# Mutating a minibinder against an Azorhizobium DUF3443 protein

The target, a DUF3443 family protein from Azorhizobium caulinodans (possibly one domain of it): MPGPPLARPPTFNNGIVIDLPAPAGPGAREVHGTLTFGVGTAGNNQLGRAHLLPLRPDGRFTTLYKGQTITDSYIDSGTESYIFTDPALPRCARVNWAYCMAPETSLQAAVSGGNAAPVDVRFRVGNFEAIRDLKLGAVAGAAVAANGGRSEFVWGAPFFMGRRVSVLIQGMSPPGQPDIKGPLYAFTP

The starting 63-residue minibinder: MNTYDLFDPDDDDDDDDDNKVEIKIFGSYALKVKFPDKSKTTFVSLFKDELEDLIKKYEESKS

Predicted complex (target, then binder):
């Protein structure tokens, strides 16, 4: 009894799911995971109970962090680190635009998009200099200060480590779920 | 042996996994993807335009 989406052939063009393991320790030279084409189009790419983060057409959403409201934050797998302003975090001695926590510390920010309630997201911040000195390419805790102390928050590649992230293209929905419409990310916090 | 250098040249034995590819992150942010037609690509970022291009290449690889 498959219902109303029966008339369309399965398509894998509405989005993707990225599933990466957490690296052991502060990072690894590389990690391996999977990329699944389609969201909700097959048994292996269902949203499940992931939190939904609707995006503006430019891909931006709001991050709430320690009294900062950052309305133009975004997720970017192509940025190697988190970028945000926190005057309370220790800066690195040599790479003074980056954060150097010892020990690596779990922090939290909330994210929200559209009219959705904010969802708390934990992330780690460690020792940026040690990560760079060891030439680790897949890291969980690289973080740098926003240029000039600006109110900025970029969820870089470390966000994807140990997380399943679904990306739904603007205007697209999972089959049979028209109320879930991209652009959006879906993930486990 | 560096396991990151090995690819499984055969796809999964299961047809419902033909929409899934292995990826790796290396360097700071590069993603490497192997498509069903054995072509490969490396992505730096998954911004909207790059995501749509990735999906287009996947669809073409199934022809």
């Amino acid at each position: 009894m498959p219902g109303p989406p029966l008339a369309r052939p399965p398509t894998f063009n509405n989005g993707i799911v990225i599933d990466l393991p957490a690296p052991a320790g502060p990072g690894a030279r590389e990690v391996h995971g999977t990329l699944t084409f389609g969201v909700g189009t097959a048994g292996n790419n269902q949203l499940g109970r992931a939190h939904l983060l609707p995006l503006r057409p430019d891909g931006r959403f709001t991050t709430l962090y320690k009294g900062q409201t950052i309305t133009d934050s975004y997720i970017d797998s192509g940025t190697e680190s988190y970028i945000f302003t926190d005057p309370a975090l220790p800066r690195c001695a040599r790479v003074n635009w980056a954060y150097c926590m010892a020990p690596e510390t779990s922090l939290q920010a909330a994210v929200s998009g559209g009219n959705a309630a904010p969802v708390d997201v934990r992330f780690r911040v460690g020792n940026f200099e040690a990560i760079r000195d060891l030439k680790l390419g897949a890291v969980a805790g690289a973080a740098v200060a926003a240029n000039g102390g600006r109110s900025e928050f970029v969820w870089g590649a470390p966000f994807f480590m140990g997380r399943r992230v679904s990306v739904l293209i603007q205007g697209m929905s999972p089959p049979g779920q028209p109320d879930i419409k991209g652009p959006l990310y879906a993930f486990t916090p | 042996m560096n396991t990151y250098d090995l690819f499984d040249p055969d796809d999964d034995d299961d047809d419902d996994d033909d929409n899934k590819v292995e990826i790796k992150i290396f360097g700071s942010y590069a993603l490497k993807v192997k498509f069903p037609d054995k072509s490969k690509t490396t992505f730096v970022s998954l911004f909207k335009d790059e995501l749509e291009d990735l999906i287009k290449k996947y669809e073409e690889s199934k022809s």

The binder's first strand pairs with the target strand running from V31 to F37, and its helix lies against target F12, I16, F37, V167 and I169. All structures and outcomes here are computed predictions, not assay measurements. Each mutant is built from the current lead, initially the starting design, and compared with it.

## Y58->L

Q: What happens with leucine at position 58 of the binder's helix?

A: Y58->L underperforms in silico and is dropped. The tyrosine rests against target F12 and F37, so an aromatic ring may suit this spot. The mutant cannot be placed reliably on the target, leaving its contacts unknown.

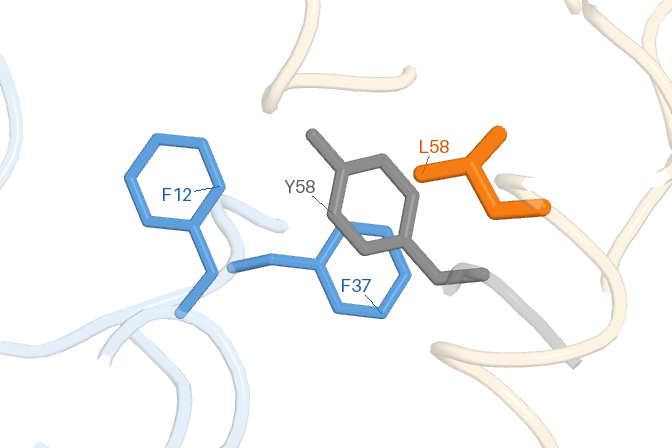
Y58->L near target F12 and F37, with the old side chain gray, the new one orange and target residues blue. In every panel, a dashed line is a polar contact in that particular model; the text follows the consensus of the predictions, so the two can differ.

## K20->Q

Q: How does glutamine fare in the first strand?

A: Predicted affinity increases, and K20->Q becomes the current lead. Lysine touches target T34. Glutamine keeps that contact and also reaches target T36, where a hydrogen bond between amide and threonine plausibly explains the gain.

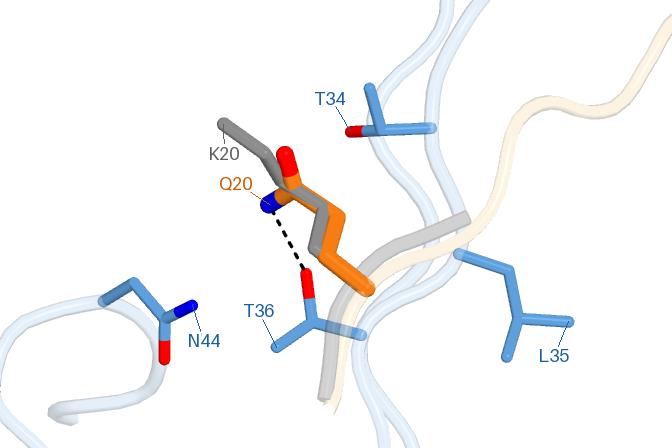
K20->Q with target T34, L35, T36 and N44.

## L51->I + Y58->W

Q: What comes of changing two hydrophobic helix residues?

A: The pair outperforms in silico, and both mutations are kept. Binder I51 still meets target I16, V167 and I169, while W58 offers a larger ring to target F12 and F37. Binder D16 gains a backbone hydrogen bond to target N44, though binder I55 loses some packing. Closer fit is possible, but this mutant cannot apportion the credit.

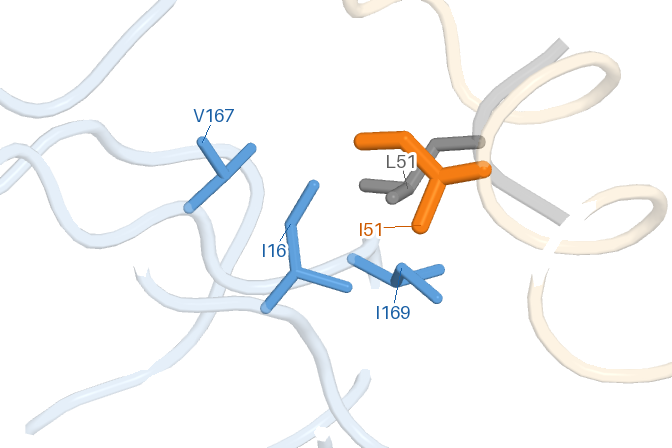
L51->I with target I16, V167 and I169.

## D16->Q + V33->F

Q: What if a loop loses a charge and the second strand gains a ring?

A: Predicted affinity decreases sharply, so neither stays. Binder F33 reaches target L35 better than valine does, but Q16 loses the backbone hydrogen bond to target N44. The salt bridge from binder K24 to target E30 also disappears. These polar losses may outweigh the added packing.

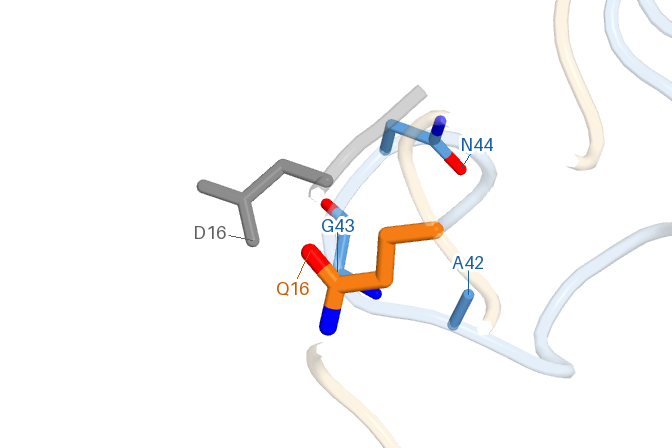
D16->Q with target A42, G43 and N44.

## I51->F + E52->D

Q: How does the helix take a larger residue beside a shorter acid?

A: This mutant underperforms badly in silico and is discarded. Binder F51 keeps target I16 and I169 but trades V167 for G15, suggesting that the ring sits differently. Position 52 only grazes target I169 with either acid. Binder Y29 also loses a hydrogen bond to target E80.

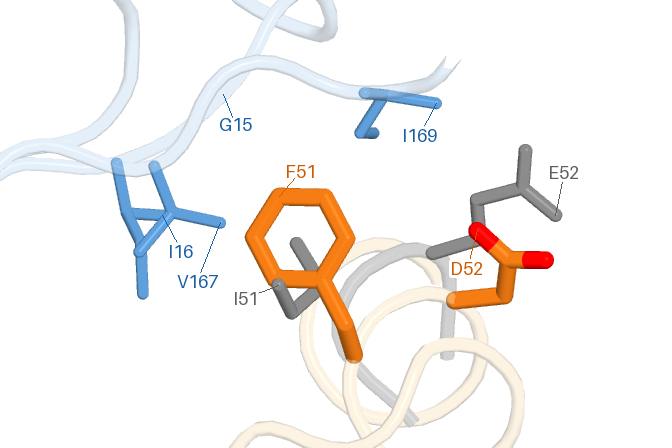
I51->F + E52->D with target G15, I16, V167 and I169.

## Y29->F + F43->Y + F47->L + E52->R

Q: What follows from these changes to the loops, third strand and helix?

A: There is a large decrease in predicted affinity, and the current lead stands. Without its hydroxyl, binder residue 29 loses its hydrogen bond to target E80, and its backbone bond to target G78 goes too. Adding a hydroxyl at binder 43 accompanies the loss of hydrophobic contact with target I16. The K24 salt bridge to target E30 also breaks. New contacts, from binder L47 to target D76 and binder R52 to target I169 and Q170, apparently do not compensate.

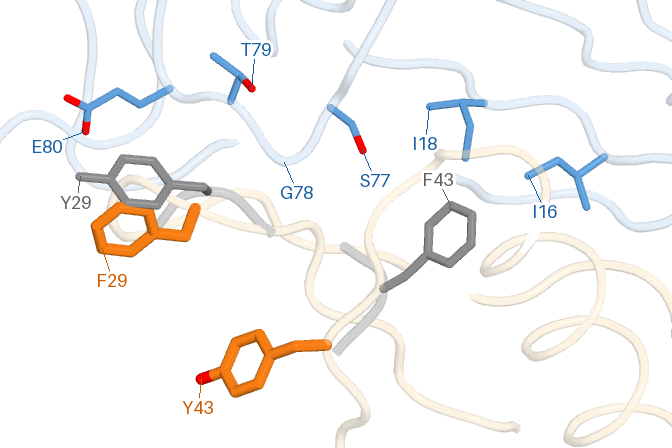
Y29->F + F43->Y with target I16, I18, S77, G78, T79 and E80.

## F26->D + L31->F

Q: What if a loop gives up a ring and the second strand takes one?

A: The mutant outperforms by a wide margin in silico and becomes the current lead. Binder L31 touches target I18, whereas F31 also reaches target S77 and F160. Binder F43 gains contact with target I18 and L35. Binder D26 puts a negative charge near target E30, normally unfavorable, so the fuller hydrophobic packing is the likelier source of the gain.

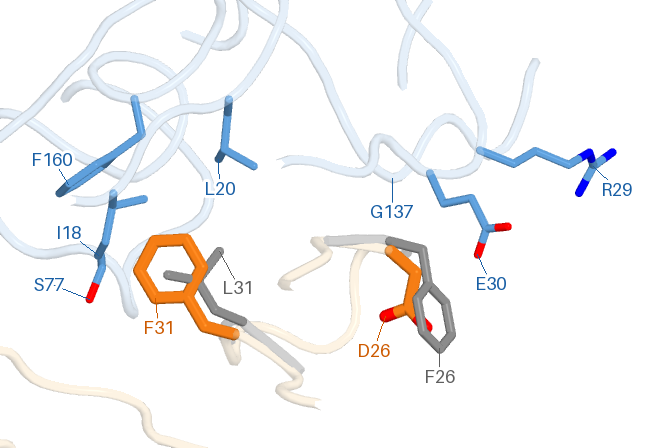
F26->D + L31->F with target I18, L20, R29, E30, S77, G137 and F160.

## N19->S + I25->V + K48->Q + L54->E

Q: How does this set, spanning loop, strand and helix, compare?

A: Predicted affinity decreases steeply, and none is retained. Binder S19 keeps the backbone pairing with target F37 but loses asparagine's additional hydrogen bonds to target F37 and N44. Charged E54 gives up leucine's packing against target L35 and F37. Either loss could matter more than binder V25 reaching target L20 or Q48 bonding to the backbone of target Q170.

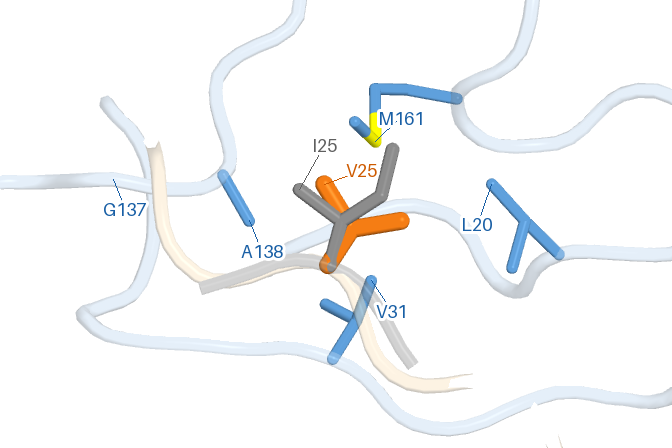
I25->V with target L20, V31, G137, A138 and M161.

## D18->E + I23->L + I25->Y + K48->D

Q: What about changes in and before the first strand, plus a charge reversal in the helix?

A: Predicted affinity increases, and all four carry forward. Binder E18 reaches target F12, which the shorter aspartate does not. Binder L23 gains target L20, and Y25 extends beyond target M161 to A138 and A157; both preserve the strand pairing. Binder D48 stays against target I169 and adds a hydrogen bond to the backbone of target Q170. Each could contribute.

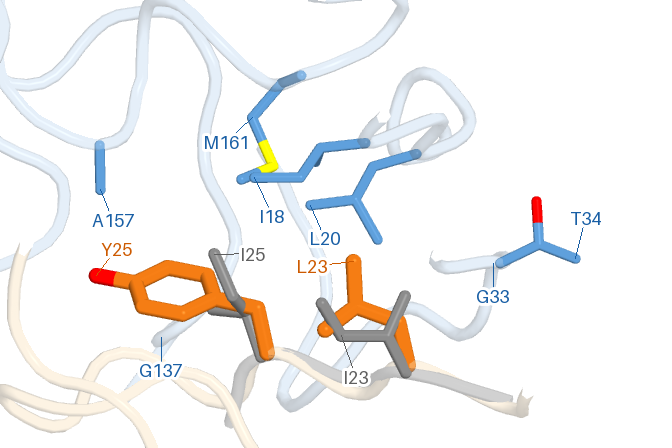
I23->L + I25->Y with target I18, L20, G33, T34, G137, A157 and M161.

## N19->H + Q20->G + G27->A + I55->L

Q: How do changes around the first strand combine with a helix swap?

A: In silico, the combination underperforms heavily and is set aside. Binder G20 loses glutamine's contact with target T34 and hydrogen bond to T36, and glycine may loosen the strand. Binder H19 still bonds to target N44 but loses the side-chain bond to the backbone of target F37. Binder residue 27 remains peripheral, and L55 keeps the same neighbors, target N13 and F37.

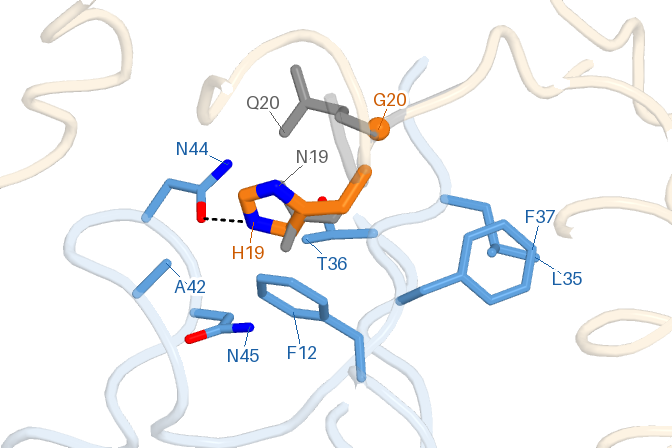
N19->H + Q20->G with target F12, L35, T36, F37, A42, N44 and N45.

## S39->I

Q: What does isoleucine do in the third strand?

A: S39->I underperforms in silico and is not kept. Neither residue makes lasting contact with the target, and binder F31 even regains target I18. The contacts do not explain the result.

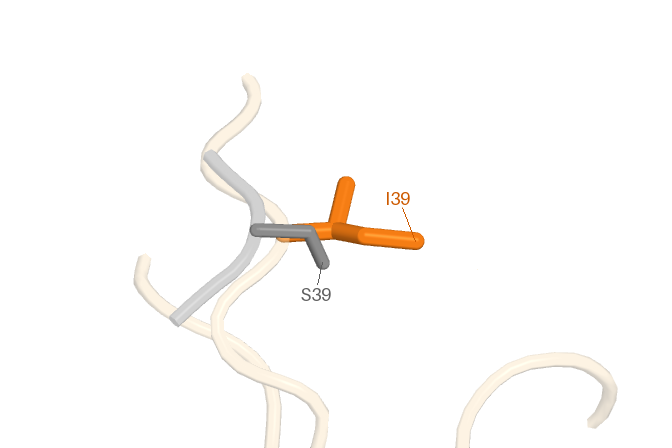
S39->I, with no target residue close enough to draw.

## E22->L

Q: What if a first-strand acid becomes hydrophobic?

A: Predicted affinity is essentially unchanged, so the current lead remains. Both residues only brush target G33, which probably leaves leucine little to bury. Binder L23 loses contact with target L35 at no evident cost.

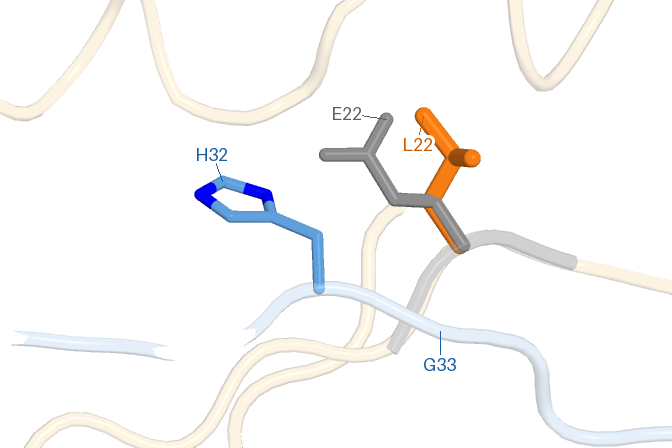
E22->L with target H32 and G33.

## I51->L

Q: What happens when position 51 returns to leucine?

A: Predicted affinity decreases, and isoleucine stays. Both touch target I16, V167 and I169, so the contacts alone give no reason. Isoleucine's branching may fit this patch better, and it may have contributed to the earlier gain alongside W58.

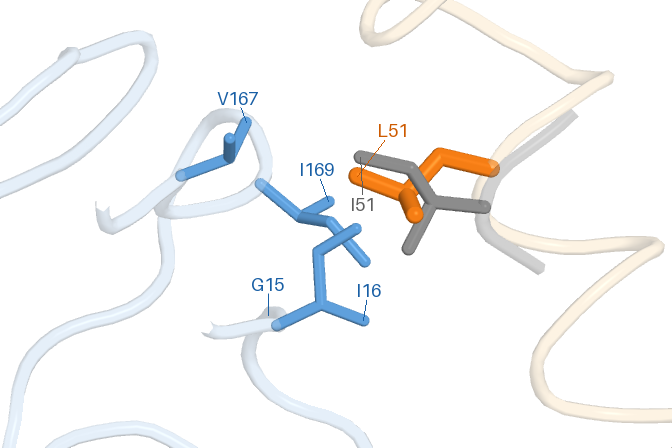
I51->L with target G15, I16, V167 and I169.

## D49->E + I51->L

Q: And with a longer acid nearby in the helix?

A: The pair underperforms in silico and is dropped. Neither acid at binder 49 engages the target, and L51 keeps the same partners. Binder D48 loses target I169 and Q170, and binder L46 loses target Y185. Since I51->L underperforms alone, D49->E need not be responsible.

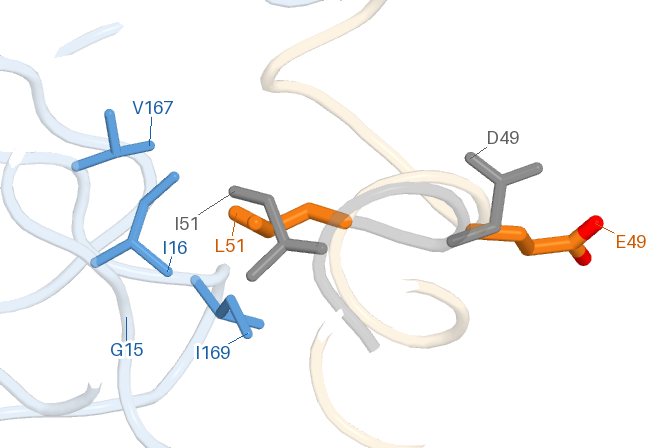
D49->E + I51->L with target G15, I16, V167 and I169.

## F31->V

Q: How does a smaller side chain fare in the second strand?

A: F31->V underperforms in silico, so phenylalanine remains. The ring spans target L20, S77 and F160, while valine only skims S77. Binder V44 also loses its backbone hydrogen bond to target S77. This supports the inference that the pocket favors a large side chain.

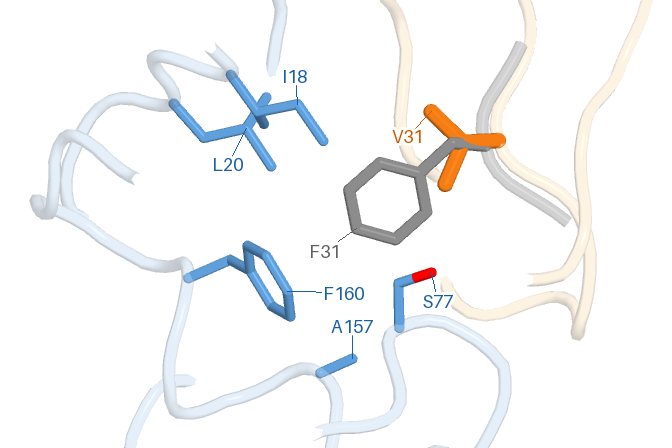
F31->V with target I18, L20, S77, A157 and F160.

## S39->L + I51->L

Q: What results from leucine in both the third strand and the helix?

A: Predicted affinity decreases greatly, and the mutant is discarded. Binder residue 39 remains out of contact, and L51 keeps its neighbors, but binder F43 loses target I18 and L35. The drop exceeds that of I51->L alone, suggesting that a hydrophobic residue at 39 disturbs the binder indirectly.

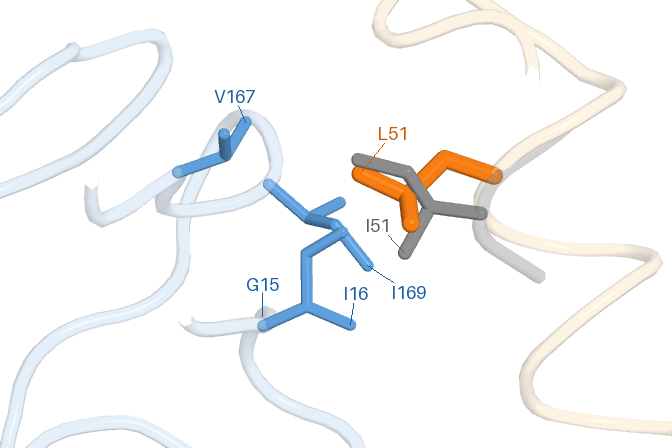
I51->L with target G15, I16, V167 and I169.

## The final design

The best design overall carries D18->E + K20->Q + I23->L + I25->Y + F26->D + L31->F + K48->D + L51->I + Y58->W. It far outperforms the start in silico, with a confidently predicted interface.

Its sequence: MNTYDLFDPDDDDDDDDENQVELKYDGSYAFKVKFPDKSKTTFVSLFDDEIEDLIKKWEESKS

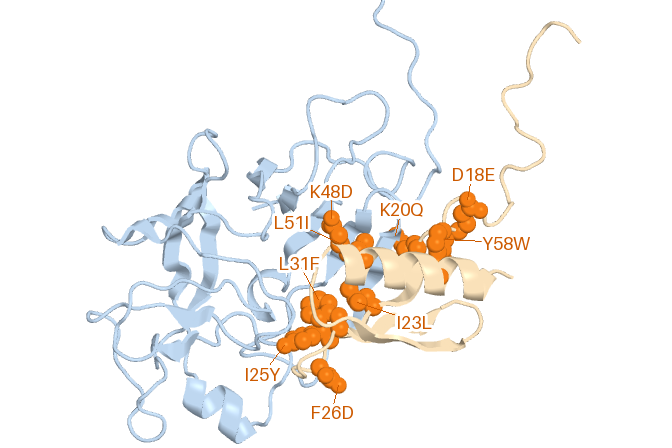
The final complex, with the target pale blue, the binder pale orange and side chains that differ from the start as orange spheres.

## What this target wants

The predictions favor a binder strand whose residues 19, 21, 23 and 25 pair with the backbone of target F37, L35, G33 and V31. Polar side chains suit one end: binder N19 bonds to target F37 and N44, and binder Q20 to target T36.

Hydrophobic packing carries much of the rest. Single mutations support phenylalanine over valine at binder 31, against target L20 and F160, and isoleucine over leucine at 51, against target I16, V167 and I169. They also support an aromatic residue over leucine at 58, beside target F12 and F37. Binder L23, Y25, F43 and L54 add nonpolar contact, though their individual contributions are untested.

The predictions disfavor bulky hydrophobic residues at binder 39, while leucine at 22 brings nothing. With less certainty, because these mutations come in groups, they argue against glycine at 20, a ring at 51, a charge at 54, and giving up the hydrogen bonds of binder D16, N19 and Y29.